# Reshaping a minibinder against an antibiotic biosynthesis monooxygenase

The target is an antibiotic biosynthesis monooxygenase, or possibly one domain of it. The site spans several of its strands and helices, mixing aromatic and aliphatic side chains with charged ones.

Target sequence: MNKPTQTAKPYYRIDSFLVPVAARTEFLARVHETHAVLRQQDGFRQDFIVEQHLDEAKLTIVTVAEWDNEDVVANARKQVQVLHAKNNFDPQQFFARLGIKAEMGNYRPVAE

Starting binder, 65 residues: NVDIDEVADANGYVPVSAATRRKILKHLDFVLPRKAERLRRIASKPGKVTKAEADEILDQFNGFA

All structures here are computed, as is every judgment of whether binding rises, falls or holds; nothing is measured. Each step alters the parent, the best design so far. Changes always refer to binder residues.

## The binder's loops and third helix

Step 1 is Asn1Gly/Asp29Pro. Asn1 grazes target Asp90 and Pro91, while the Asp29 backbone hydrogen-bonds to target Lys101. Per the model, the pair probably enhances recognition greatly, and it becomes the parent. The Gly1 backbone bonds to target Gln92, Pro29 only brushes Lys101, and binder Glu6 gains salt bridges to target Arg77 and Lys78. Glycine may free the terminus while proline stiffens the loop, but their contributions cannot be separated.

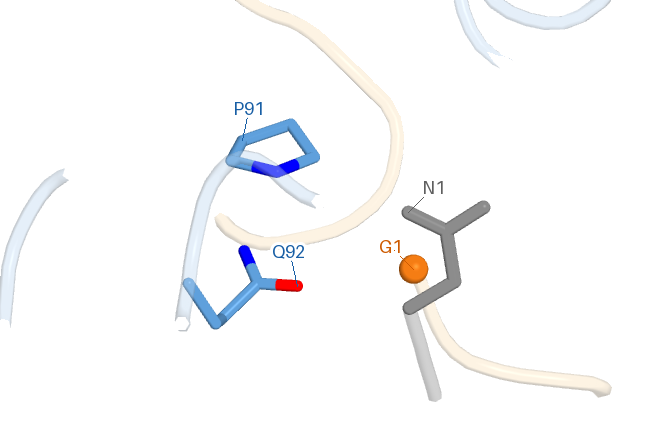
Asn1Gly near target Pro91 and Gln92, with the old side chain gray, the new orange and target residues blue. Only one of the repeated predictions is pictured each time, with dashes for its possible hydrogen bonds; the text goes by what most predictions agree on, which may be fewer bonds.

Step 2, Asp55Asn, neutralizes a side chain lying near the like charge of target Glu70. The variant's predicted affinity decreases sharply, so the parent stands. Asn55 finds no lasting partner, and binder Gly1 and Glu6 lose their links to target Gln92 and Arg77. Relieving a repulsion should help, so the local contacts do not explain this result.

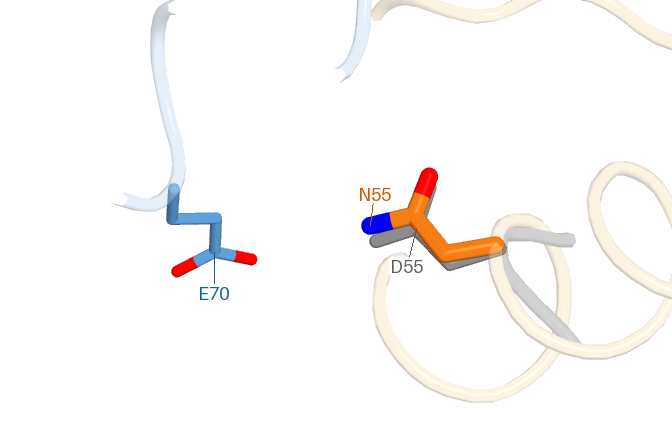
Asp55Asn with target Glu70.

Step 3 is Glu6Gln/Phe61Tyr. Glu6 pairs with target Arg77 and Lys78; Phe61 rests against target Gln92 and bonds to it through the backbone. Against the parent, this is predicted to be a poorer binder, and it is dropped. Gln6 has no persistent contact and Tyr61 only skims Gln92. Either the missing charge or the looser ring could be responsible.

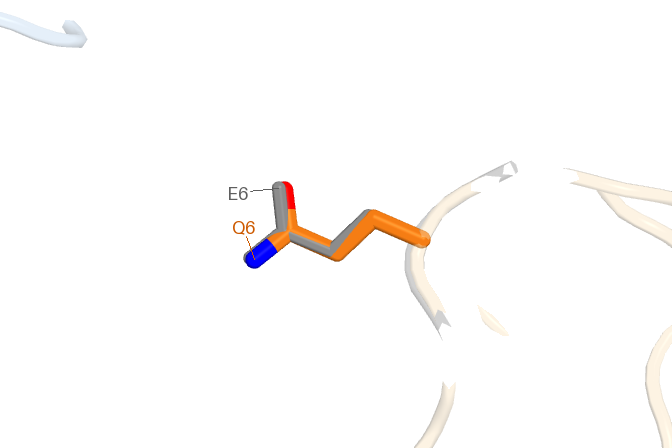
Glu6Gln, with the old binder laid onto the new pose and no target residue close enough to draw.

Step 4, Asn62Ser, shortens a residue lying against target Gln81. The variant is expected to bind far more loosely and is set aside. Ser62 hydrogen-bonds to Gln81 and touches target Arg77, but binder Glu6 loses both salt bridges and Gly1 its bond to target Gln92. The local gain seems to come at the cost of contacts elsewhere.

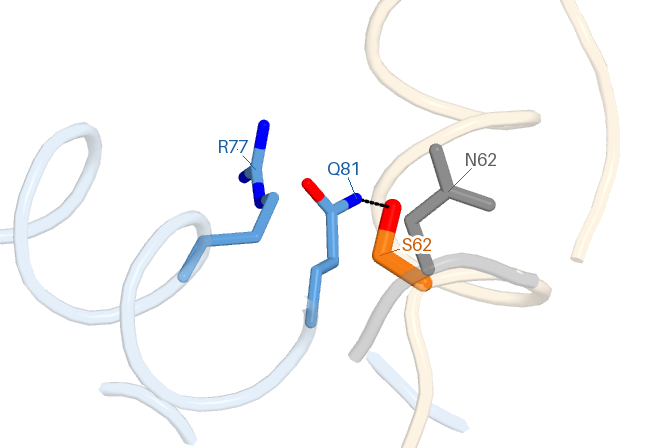
Asn62Ser with target Arg77 and Gln81.

Step 5 is Pro29Leu/Ala65Gly. Pro29 brushes target Lys101. The terminal Ala65 nestles against target Val31 and Thr63, its backbone bonding to target Asp15, His35 and Thr63. The modelled complex holds together much less tightly than the parent's, and the pair is discarded. Leu29 remains peripheral, and Gly65 keeps only the Asp15 bond. Alanine's methyl plausibly seats the terminus, though losing the proline may also matter.

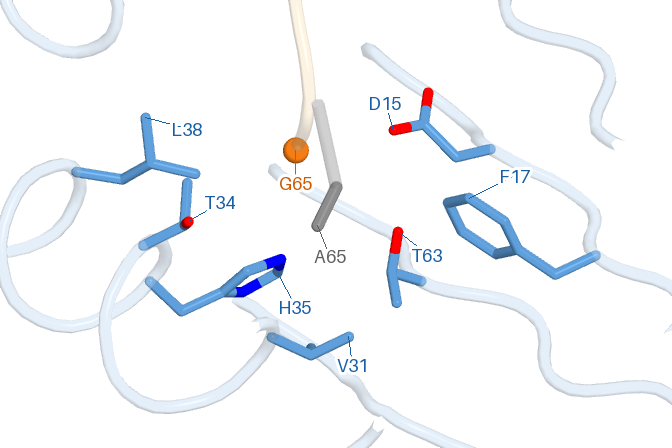
Ala65Gly with target Asp15, Phe17, Val31, Thr34, His35, Leu38 and Thr63.

Step 6 is Leu58Asp/Gln60Val. Leu58 lightly touches target Arg77, while Gln60 lies against target Met104 and bonds to the target backbone at Ala102 and Met104. Per the model, the pair probably impairs recognition severely, and it is not kept. The variant has no reliable placement, so its contacts cannot be read. Valine's side chain cannot form those hydrogen bonds, and both new residues tend to weaken helices.

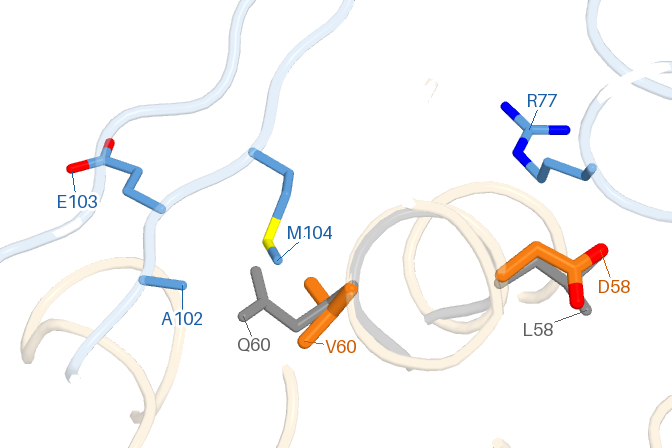
Gln60Val and Leu58Asp with target Arg77, Ala102, Glu103 and Met104.

## The target's aromatic pocket and nearby strands

Step 7 is Leu32Gln/Phe64Pro. Leu32 covers target Ser16 and Lys101 through Glu103, pairing backbone to backbone with Ala102. Phe64 sits in a pocket of target Phe17, Phe27, Arg30, Val31, Thr34, His84, Phe89 and Phe95. Predicted affinity decreases steeply, and the parent stays. Gln32 keeps the backbone pairing and adds bonds to Ser16, but Pro64 lies against target Arg13 and Leu38 instead, and binder Ala65 loses contacts. The vacated pocket is the likelier culprit.

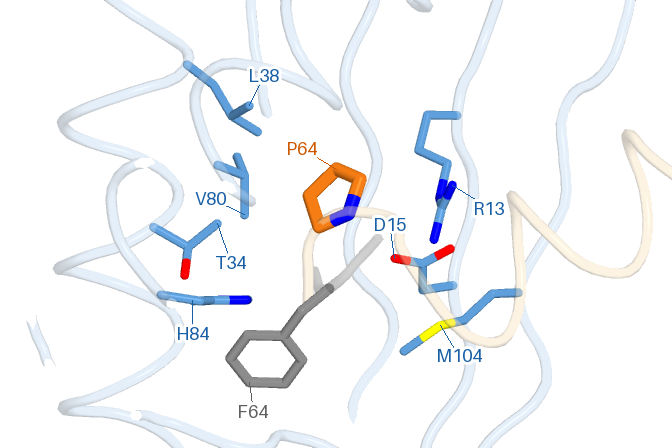
Phe64Pro with target Arg13, Asp15, Thr34, Leu38, Val80, His84 and Met104.

Step 8, Glu6Thr/Leu32Phe, replaces the partner of target Arg77 and Lys78 and the leucine paired with target Ala102. It is predicted to leave the binder weaker than the parent, and is passed over. Thr6 holds nothing consistently. Phe32 reaches target Phe17 and Leu18 but loses the backbone pairing, and binder Arg34 loses its salt bridge to target Glu103. Extra nonpolar contact apparently does not repay the lost polar links.

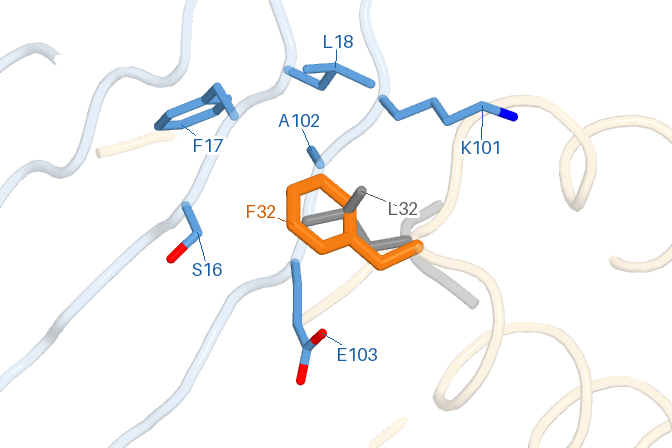
Leu32Phe with target Ser16, Phe17, Leu18, Lys101, Ala102 and Glu103.

Step 9, Glu6Phe/Phe64Met, alters the same salt-bridging glutamate and the ring in the pocket. The variant is expected to bind much more loosely and goes no further. Phe6 finds no stable partner. Met64 stays in the pocket and reaches target Pro91, but loses target Phe17, Thr34 and His84. A flexible chain may fill this space less well than a ring, although the missing salt bridges confound the comparison.

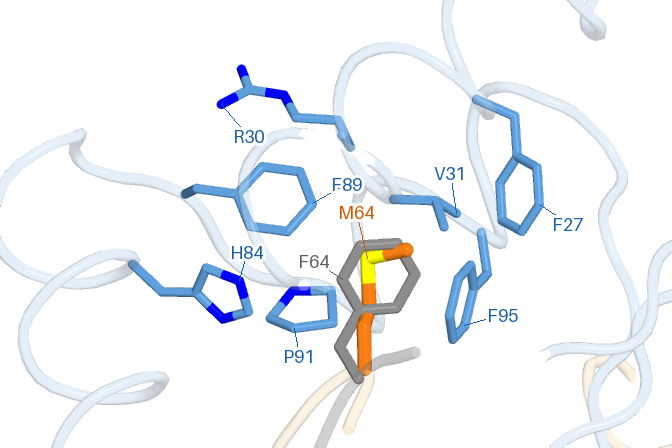
Phe64Met with target Phe27, Arg30, Val31, His84, Phe89, Pro91 and Phe95.

Step 10 is Pro29Met/Asp59Tyr. Pro29 skims target Lys101, whereas Asp59 forms salt bridges with target Arg13 and Arg77 and a hydrogen bond with target Asn106. The computed complex is far less tight than the parent's, so neither change stays. Met29 remains marginal. Tyr59 keeps a backbone bond to Arg13 but merely leans on Arg77 and Asn106. A site between two arginines probably needs an acid.

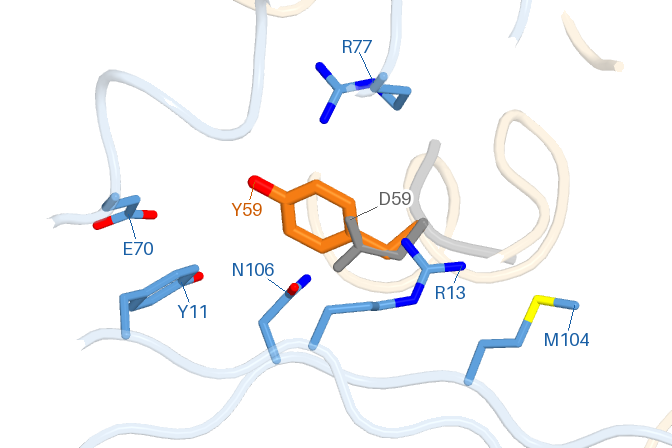
Asp59Tyr with target Tyr11, Arg13, Glu70, Arg77, Met104 and Asn106.

Step 11 is Val31Phe/Leu32Arg. Binder Val31 grazes target Lys101 and Ala102, next to the backbone-paired Leu32. Per the model, the pair probably impairs recognition, and the parent is retained. Phe31 adds little. Arg32 forms a salt bridge with target Glu103, but binder Arg34 loses its own and the backbone pairing disappears. The new arginine seems only to take over an existing partner.

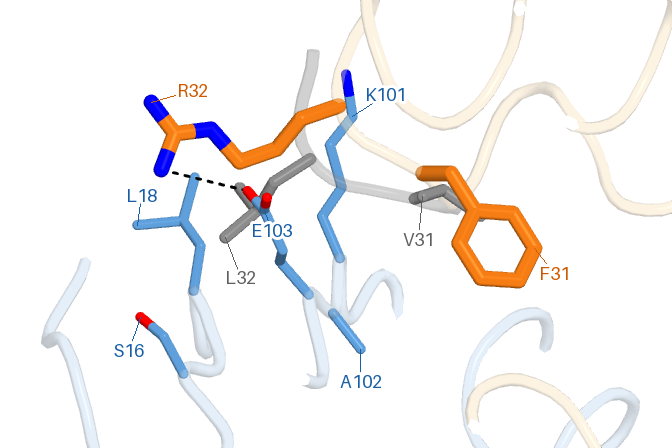
Leu32Arg and Val31Phe with target Ser16, Leu18, Lys101, Ala102 and Glu103.

## The binder's helices and the loop contacts beside them

Step 12 is His27Tyr/Gln60Asn. His27 lies against target Gln92 and Phe95, and Gln60 bonds to the target backbone at Ala102 and Met104. Predicted affinity increases, making this the new parent. Tyr27 spreads over target Gln92, Gln93 and Ala96, while Asn60 keeps the Met104 bond and contact. Binder Lys23 gains a salt bridge to target Asp90. The larger ring may cover this helix better, but neither change is tested alone.

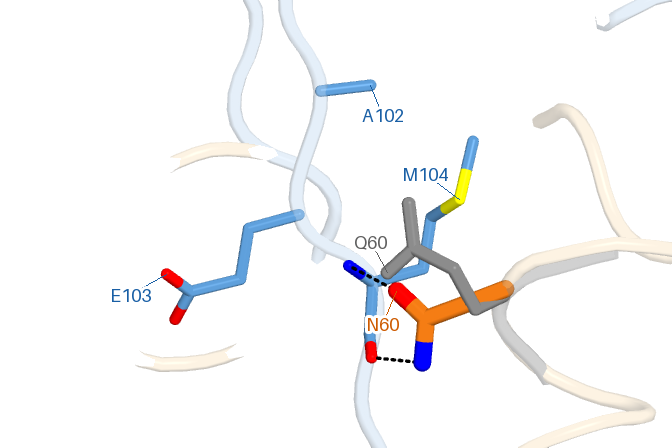
Gln60Asn with target Ala102, Glu103 and Met104.

Step 13, Ile57Leu, alters a third-helix residue with no lasting target contact. It is predicted to leave binding about the same, and the parent keeps Ile57. Leu57 also stays clear of the target, as might be expected of a conservative swap outside the interface.

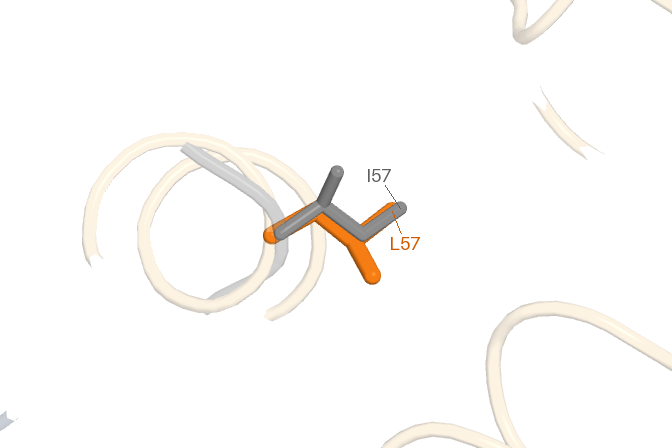
Ile57Leu, with no target residue close enough to draw.

Step 14 is Phe30Ala/Asn62Glu. Phe30 lies on target Phe95 and Ala96 and pairs with the backbone of target Ala102; Asn62 touches target Gln81. The variant is expected to bind far more loosely and is abandoned. Ala30 keeps the pairing and Phe95 but loses Ala96, while Glu62 bonds to Gln81 and touches target Arg77. Lost nonpolar bulk is a plausible cause, though altering position 62 alone also hurt in step 4.

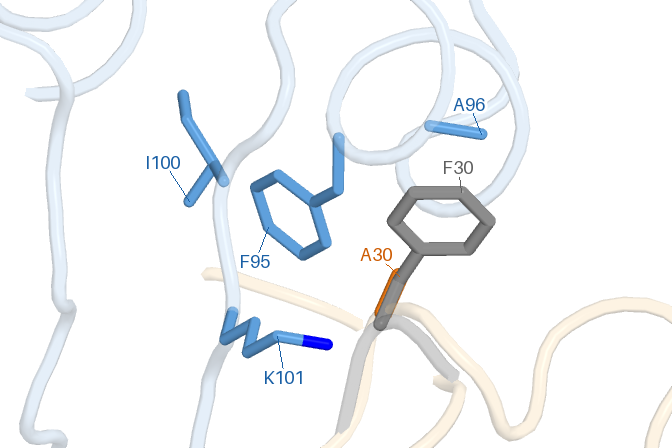
Phe30Ala with target Phe95, Ala96, Ile100 and Lys101.

Step 15, Glu37Arg, reverses a second-helix charge that has no regular target partner. The modelled complex is tighter than the parent's, and the change is carried forward. Arg37 has no such partner either. Binder Phe64 trades target Phe89 for Thr34, and binder Ala65 regains target Val31. These distant shifts offer no clear explanation; long-range electrostatics or the binder's own fold may contribute.

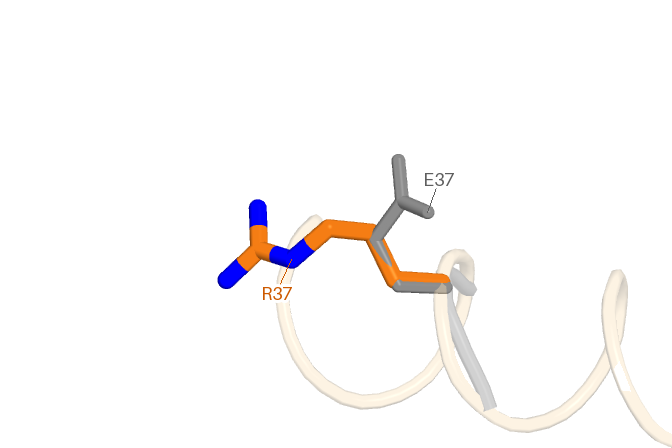
Glu37Arg, with no target residue close enough to draw.

Step 16 is Arg34Met/Phe61Ser. Arg34 forms a salt bridge with target Glu103, and Phe61 both touches and backbone-bonds to target Gln92. Per the model, the pair probably impairs recognition greatly, so the parent stands. Both new residues make only glancing contact, and binder Phe64 and Ala65 lose part of their hold. Weakening two separate anchors likely accounts for the loss.

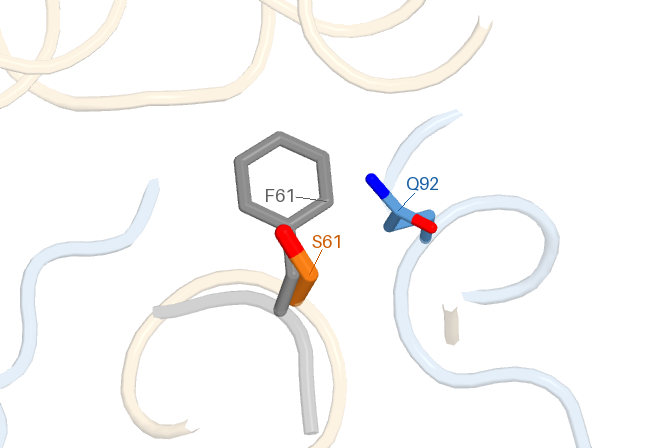
Phe61Ser with target Gln92.

## What this target asks of a binder

The best design comes from step 15 and carries Asn1Gly/His27Tyr/Asp29Pro/Glu37Arg/Gln60Asn. It is predicted to bind far better than the start, with a confidently modelled interface.

Final sequence: GVDIDEVADANGYVPVSAATRRKILKYLPFVLPRKARRLRRIASKPGKVTKAEADEILDNFNGFA

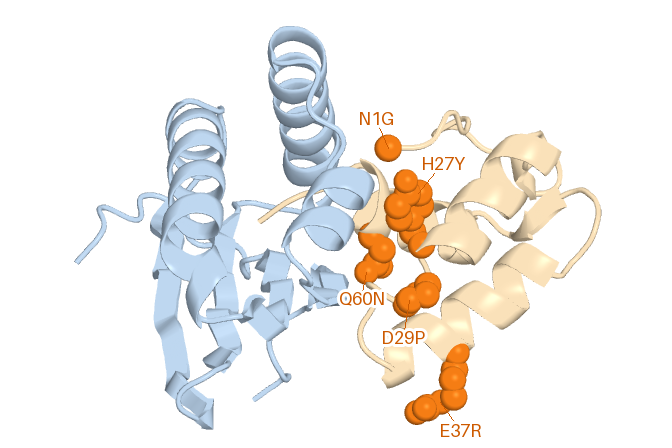
The final complex, with the target pale blue, the binder pale orange and side chains that differ from the start as orange spheres.

The predictions favor an aromatic ring at binder position 64, filling the target's phenylalanine-rich pocket, followed by an alanine whose backbone bonds to target Asp15, His35 and Thr63. Along the target strand at Ala102, they favor binder Phe30 and Leu32, which combine nonpolar contact with backbone pairing. Binder Tyr27 and Phe61 lie against target Gln92.

Around these, the models prefer matched charges: binder Asp59 between target Arg13 and Arg77, Glu6 at target Arg77, Arg34 at target Glu103 and Lys23 at target Asp90. Binder position 60 suits an amide that can reach the target's Met104 backbone. Binder Gly1, Pro29, Arg37, Asp55 and Asn62 are also favored, for less obvious reasons.

The predictions argue against shrinking the aromatic anchors, removing paired charges or giving up backbone hydrogen bonds for bulk. Most of that evidence comes from double changes, so it supports the overall pattern more firmly than any one position.